# Variants of a minibinder against CsoR

The target is the copper-sensing transcriptional repressor CsoR from Actinomycetota.

Target sequence: MSKELTAKKRAALNRLKTVRGHLDGIVRMLESDAYCVDVMKQISAVQSSLERANRVMLHNHLETCFSTAVLDGHGQAAIEELIDAVKFTPALTGPHARLGGAAVGESATEEPMPDASNM

Starting binder sequence: PTPKEFYKRGPGLTLGDARELRRMMAPLVRLIFNGEFTEQDVKDFTYVTMSLWDYFERRGLSFLADIQQVVKEAKQ

Here is the predicted structure of the unmutated complex.
């Protein structure tokens, strides 16, 4: 069979395999009656890893199928499909922040990024 | 800064950067809808989208509402 996955699809595949092993570990924790908060921490780690895989898939889509569809004159349909994909993916992660039209009463530059090195 | 330069900032993106990226998105979407785009415009759209995704994802947020608003504006 073909091994013509793009580099990004291959990276996402490998990350998903790692997530599968992580999930198996969580199942074993529950079978061993692990403390619920410890299980929740592991679930959160899995959710983060899935989001990273999804990011890689989004980037691949934009560089490949999306780019082709736009260049073939199907830009509106391509953008609508992108919105549908994002709608299904981030619906479980958190509240929406609005960037447009929210300048009054809110400081746009005062929310520093949390230190990502803890990850 | 160009869309690629914003993308390269990664974790260093600020709210001001994100607002600028959002401003860049609307004209790119209009070009794509009207068929008056270049390959570079599609690449710029990719960099803007990935940068905004990274900005919101690091904060546990989604930019779905902003994308929907940009598309609504481009249809006008």
């Amino acid at each position: 069979m073909s091994k013509e996955l793009t580099a990004k699809k291959r990276a996402a595949l490998n990350r998903l395999k790692t997530v599968r092993g992580h999930l198996d570990g969580i199942v074993r924790m529950l079978e061993s009656d692990a403390y619920c908060v410890d299980v929740m921490k592991q679930i959160s780690a899995v959710q983060s890893s899935l989001e990273r895989a999804n990011r890689v898939m989004l980037h691949n889509h934009l560089e490949t199928c999306f780019s082709t569809a736009v260049l073939d004159g199907h830009g509106q349909a391509a953008i609508e499909e992108l919105i549908d994909a994002v709608k299904f993916t981030p619906a479980l992660t958190g509240p929406h922040a609005r960037l447009g039209g929210a300048a009054v009463g809110e400081s746009a530059t005062e929310e520093p990024m949390p230190d990502a090195s803890n990850m | 800064p160009t869309p690629k330069e914003f993308y390269k900032r990664g974790p260093g993106l600020t709210l001001g950067d994100a607002r600028e990226l959002r401003r860049m998105m609307a004209p790119l979407v209009r070009l794509i809808f009207n068929g008056e785009f270049t390959e570079q415009d599609v690449k710029d759209f990719t960099y803007v989208t990935m940068s905004l995704w990274d900005y919101f994802e690091r904060r546990g947020l989604s930019f779905l509402a902003d994308i929907q608003q940009v598309v609504k504006e481009a249809k006008q």

Every structure and every effect on binding here is a computed prediction, presumably a reasonable guess, and none has been measured.

## The loop before helix 3 and the face of helix 4

The first variant puts alanine in place of Phe37, a loop residue lying against the target's Val70 and Leu71, and leucine in place of Ile67, which meets target Ile83 from helix 4. With these edits, predicted affinity rises sharply, and the variant becomes the working design. Ala37 only grazes the same partners, Leu67 keeps target Ile83, and binder Val42 gains target Phe66. Removing the ring may let the helices settle together, or leucine may suit helix 4 better, but the effects cannot be separated.

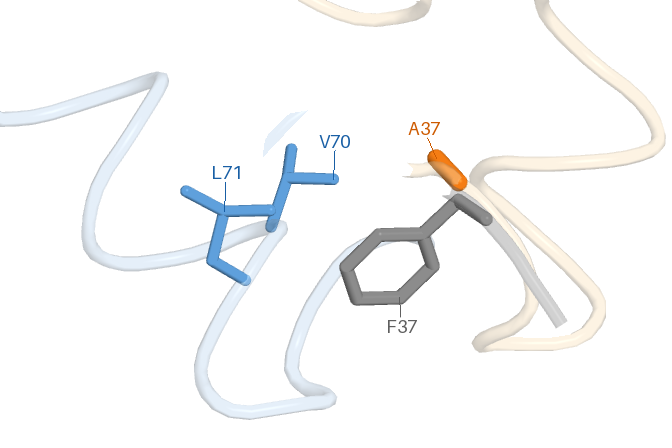
Alanine in place of Phe37 beside target Val70 and Leu71, with the old side chain gray, the new one orange and target residues blue. Throughout, dashed lines are the polar contacts of just the one model drawn; the text goes by what most predictions agree on, which may be fewer bonds.

Next comes methionine in place of Asp66, which touches target Arg98 and Leu99 and hydrogen-bonds to the latter's backbone. The modelled grip is tighter than before, and the edit is carried forward. Met66 merely brushes target Ala116, but the pose shifts: binder Tyr7, Phe56 and Phe63 gain target His59, Met119 and Val86 respectively, while binder Lys75 loses its salt bridge to target Glu80. The benefit probably comes from this repositioning.

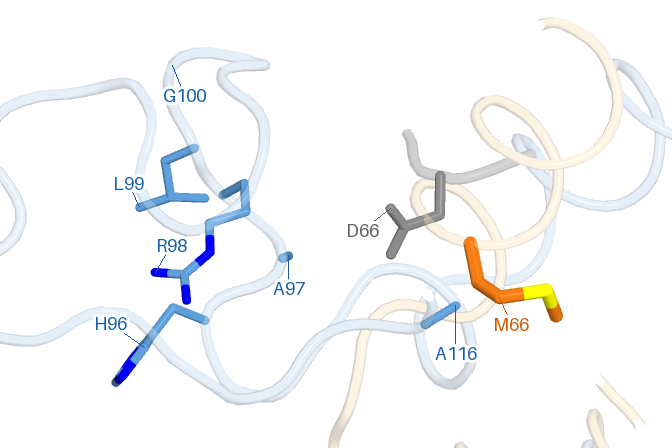
Methionine in place of Asp66, with target His96 through Gly100 and Ala116.

## Along helix 3

Methionine in place of Phe56 exchanges a ring resting on target Met119 for a flexible chain. Computationally, this variant binds comparably to the working design, which stays unchanged. Met56 finds no steady partner, while binder Glu57 reaches target Glu51. The ring's contact seems to be worth little.

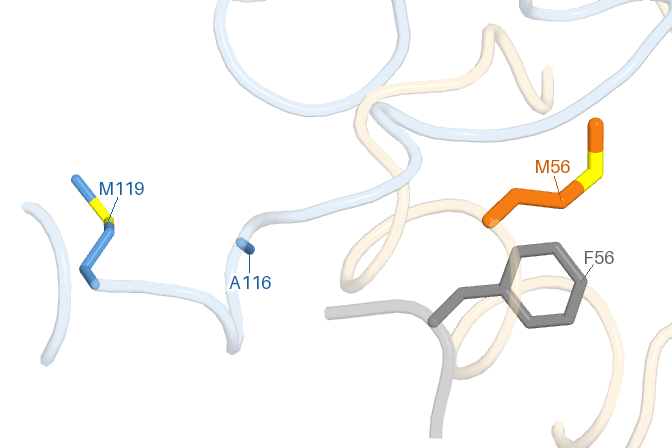
Methionine in place of Phe56, with target Ala116 and Met119.

Isoleucine in place of Val42 enlarges a side chain seated against target Phe66, Ser67 and Val70. Predicted affinity holds steady, so valine stays. Ile42 keeps those partners and adds target Leu71. The pose shifts, bringing binder Leu15 and Arg22 onto target Ala103 and Val104 but parting binder Phe56 from target Met119, so gains and losses may cancel.

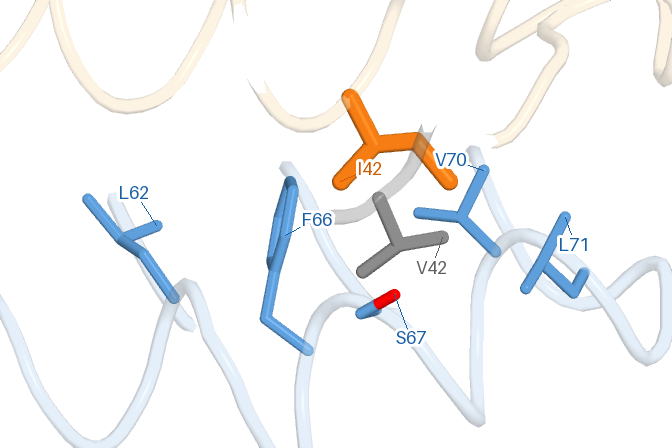
Isoleucine in place of Val42, with target Phe66, Ser67, Val70 and Leu71.

Alanine in place of Trp53 removes an indole that contacts target Arg55, Leu58, Thr89 and Leu92. The variant's predicted hold is tighter, and it becomes the working design. Ala53 only skims target Arg55 and Leu92. Binder Tyr7 loses its hydrogen bond to that arginine, but binder Glu57 now forms a salt bridge with it and also meets target Ala91. The bulky ring may have obstructed a better arrangement of its neighbours.

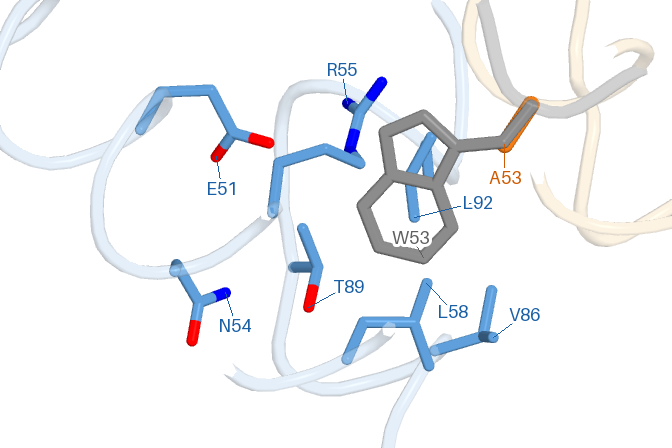
Alanine in place of Trp53, with target Arg55, Leu58, Thr89 and Leu92.

The next variant combines tyrosine in place of Val42, still against target Phe66, Ser67 and Val70, with leucine in place of Met66, which brushes target Ala116. Its computed binding compares unfavorably with the working design, and it is set aside. Tyr42 touches target Ser67 and Leu71 but loses Phe66 and Val70, while Leu66 keeps the same faint contact. Tyrosine may be too large for valine's seat, although the other edit could contribute.

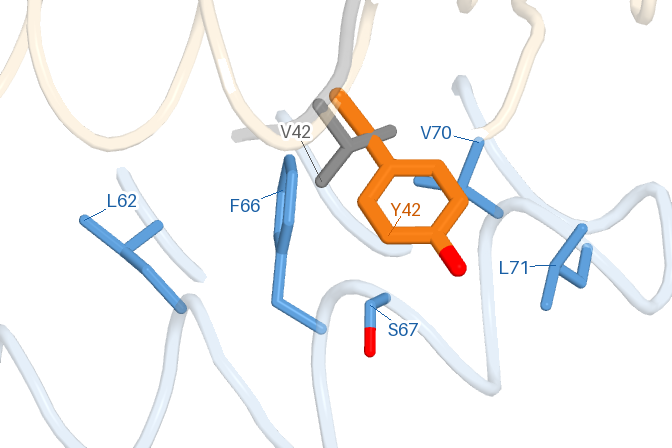
Tyrosine in place of Val42, with target Phe66, Ser67, Val70 and Leu71.

## Beside the target's C-terminal region

Glutamine in place of Leu61 alters a loop residue in light contact with target Gly94, Met113 and Pro114. Expected affinity stays level, and the edit is not kept. Gln61 grazes target Gly94 and Pro95. Leucine probably buries too little here for a polar replacement to matter.

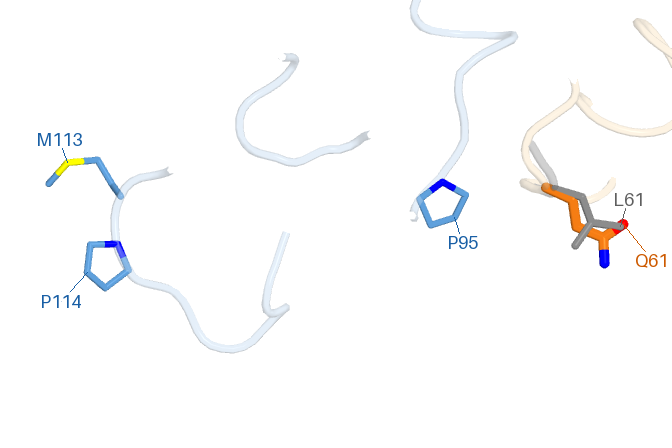
Glutamine in place of Leu61, with target Pro95, Met113 and Pro114.

On helix 2, lysine in place of Arg22 preserves the charge of a residue that just reaches target Met119. The modelled grip is no tighter or looser, so arginine remains. Lys22 makes an equally slight contact with target Met113, which suggests a peripheral position.

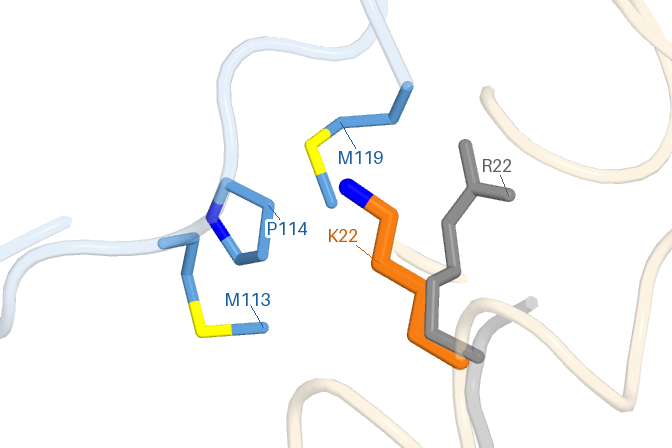
Lysine in place of Arg22, with target Met113, Pro114 and Met119.

## The middle and ends of helix 3

Isoleucine now goes in place of both Thr46, which touches target Leu62, and Met50, which spans target Arg55, Leu58, His59 and Leu62. The variant is computed to bind less well than the working design and is dropped. In a shifted pose, Ile46 adds target Glu63, but Ile50 retains only His59 and Leu62, and binder Ile32 and Val42 both leave target Phe66. A shorter, branched chain may lack methionine's reach, though either edit could drive the shift.

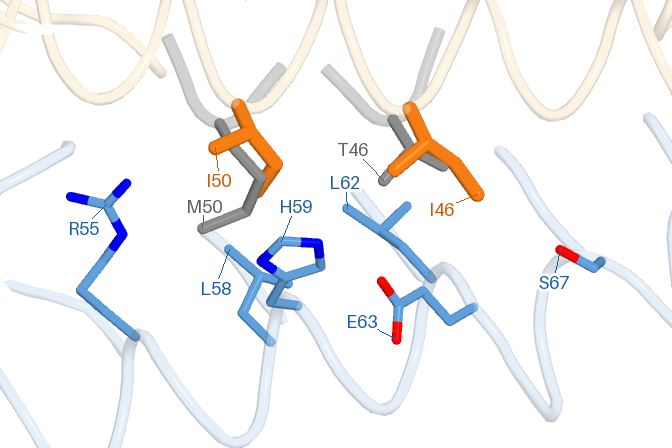
Isoleucine in place of Met50 and Thr46, with target Arg55, Leu58, His59, Leu62 and Glu63.

Another variant has phenylalanine in place of Glu39, which skims target Leu71, and leucine in place of Gly60, a loop residue just touching target Pro95. Predicted affinity falls steeply, and neither edit is kept. No reliable pose emerges, so contacts cannot explain the result. One possibility is that the loop needs a backbone conformation that glycine adopts easily and leucine does not.

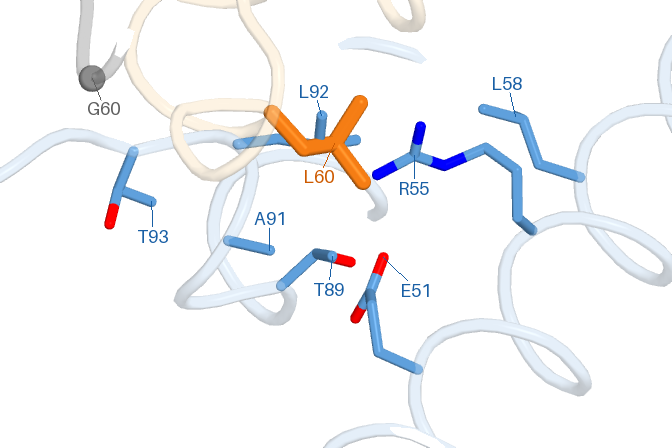
Leucine in place of Gly60, with the variant laid onto the earlier design's pose and target Glu51, Arg55, Ala91 and Leu92 drawn.

## Helices 3 and 4 across the target's helical surface

Phenylalanine in place of Leu67 puts a ring where leucine lies against target Leu82 and Ile83. The predicted hold is about as firm as before, and leucine stays. Phe67 keeps both partners and adds target Ile79, so this hydrophobic patch appears to accept extra bulk without rewarding it.

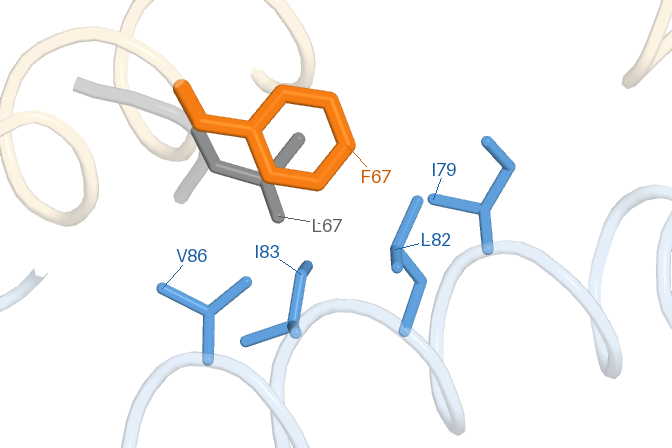
Phenylalanine in place of Leu67, with target Ile79, Leu82, Ile83 and Val86.

Tryptophan in place of Ala18, which grazes target Met119, comes together with glutamate in place of Met50, the residue spanning target Arg55, Leu58, His59 and Leu62. Computationally, this variant binds far less well than the working design and is discarded. The pose shifts, and Trp18 has no stable partner. Glu50 forms a salt bridge with target Arg55 and keeps His59 and Leu62, but loses Leu58. The ion pair may not repay the cost of burying a charge beside leucines, though the tryptophan could share the blame.

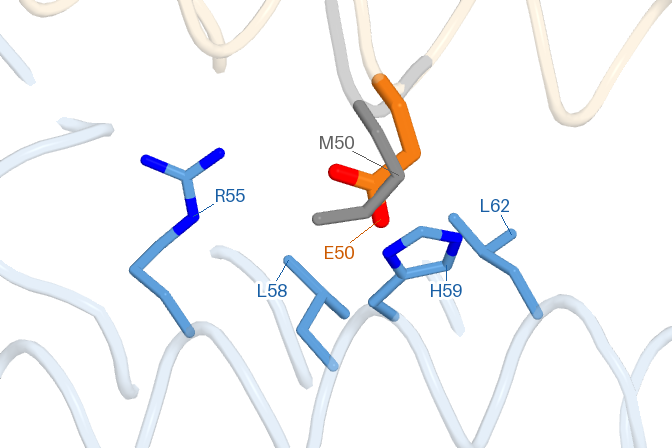
Glutamate in place of Met50, with target Arg55, Leu58, His59 and Leu62.

Proline in place of Phe63 changes the start of helix 4, where the ring nestles against target Val86 and Leu92 and the backbone hydrogen-bonds to that of Leu92. With this single edit, predicted affinity drops a long way, so phenylalanine stays. Pro63 merely brushes target Glu51 in a shifted pose, and binder Tyr7, Met50 and Phe56 lose target His59, Leu62 and Met119 respectively. Proline removes the aromatic ring and constrains the backbone, probably undoing an anchor that positions the binder.

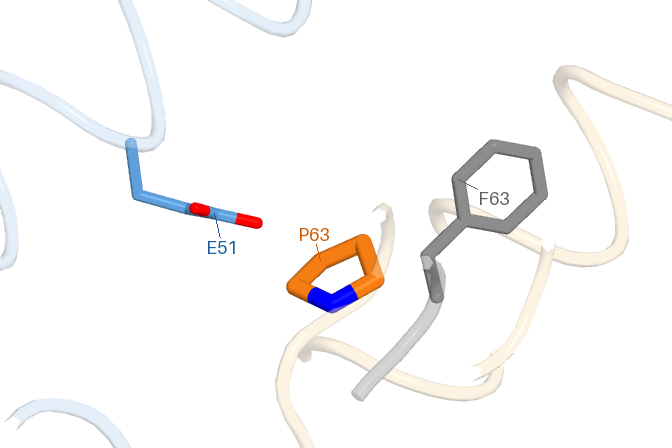
Proline in place of Phe63 near target Glu51, with the old binder laid onto the new pose.

Leucine in place of Phe63, at the same site on target Val86 and Leu92, is paired with tryptophan in place of Asp54, which forms a salt bridge with target Arg55. The modelled grip is much looser, and the working design stands. Trp54 hardly reaches the arginine. Leu63 keeps target Val86 but loses Leu92, hydrogen bond included, and binder Leu67 comes away from target Leu82 and Ile83. Both the lost charge pair and the lost packing plausibly count.

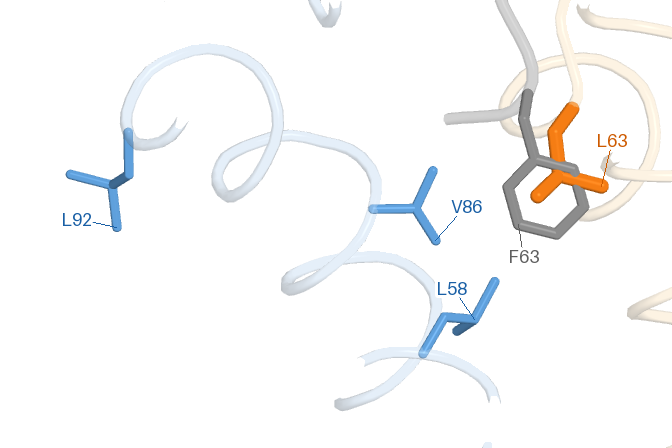
Leucine in place of Phe63, with target Leu58, Val86 and Leu92.

Leucine in place of Phe63 then appears with serine in place of Gln69, which lightly touches target Ser117. Computed binding is weaker than the working design's, and the variant is not kept. Ser69 has no steady contact, Leu63 again loses target Leu92, and binder Leu67 again leaves its patch. The recurrence suggests that the phenylalanine ring seats helix 4, and the milder penalty here hints that replacing binder Asp54 carries its own cost, although neither pairing isolates an edit.

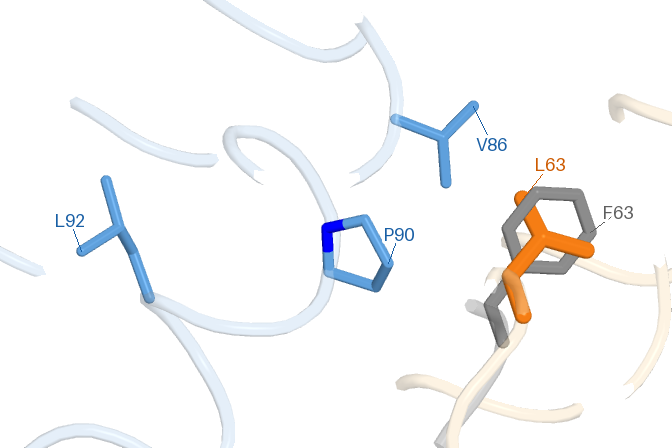
Leucine in place of Phe63, with target Val86, Pro90 and Leu92.

Methionine in place of Phe56 returns, now in a binder that carries Ala53 and sets the ring against target Ala116 and Met119. Predicted affinity holds steady, and phenylalanine is retained. Met56 keeps both partners, while binder Val71 loses target Ile83. Either hydrophobic side chain seems to serve.

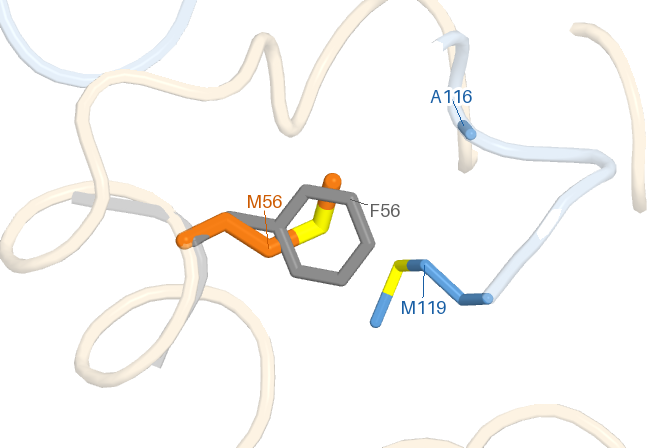
Methionine in place of Phe56, beside target Ala116 and Met119.

Alanine in place of Leu52, which has no consistent target contact, accompanies phenylalanine in place of Leu64, which touches target Val86, Lys87 and Thr93 and shares a backbone hydrogen bond with Leu92. The variant's expected grip is looser, and it is set aside. Phe64 preserves all of this and adds target Ile83, while Ala52 still has no steady partner, so the contacts do not explain the loss. Binder Leu52 may support the binder's own fold.

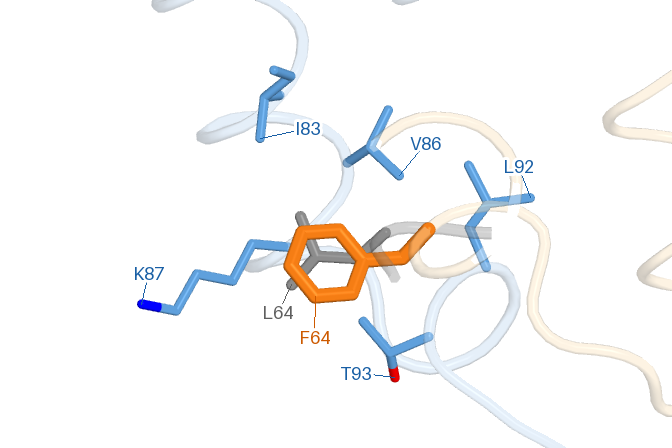
Phenylalanine in place of Leu64, with target Ile83, Val86, Lys87, Leu92 and Thr93.

## The interface as a whole

The best design of the series has alanine in place of Phe37 and Trp53, methionine in place of Asp66 and leucine in place of Ile67. Its modelled interface is confident, and it is predicted to bind far better than the starting binder.

Final binder sequence: PTPKEFYKRGPGLTLGDARELRRMMAPLVRLIFNGEATEQDVKDFTYVTMSLADYFERRGLSFLAMLQQVVKEAKQ

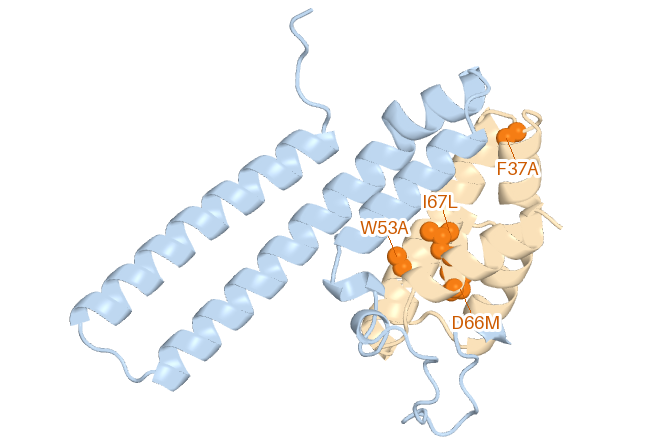
The whole final complex, with the target pale blue, the binder pale orange and side chains that differ from the start as orange spheres.

The predictions favor a largely hydrophobic face laid along the target's helices. Binder Ile32, Phe33, Val42 and Phe45 cover the patch around target Phe66, Val70 and Ile79, with valine or isoleucine suiting position 42. The long, uncharged binder Met50 reaches target Leu58 and Leu62. On helix 4, they favor phenylalanine at 63 against target Val86 and Leu92, backbone hydrogen bonds from binder Phe63 and Leu64 to that leucine, and leucine or phenylalanine at 67. Acidic side chains complete the site: binder Asp54 and Glu57 pair with target Arg55, and Glu57 also with target Arg52.

The predictions also favor alanine over tryptophan at binder position 53, methionine over aspartate at 66, and possibly a small residue at 37, while positions 22, 56 and 61 tolerate the replacements tried. The clearest thing to avoid is proline at 63. Paired edits argue more tentatively against leucine there, tyrosine at 42, a charged or branched residue at 50, and giving up binder Leu52, Asp54 or Gly60. Extra contact from a larger side chain does not by itself bring tighter predicted binding to this target.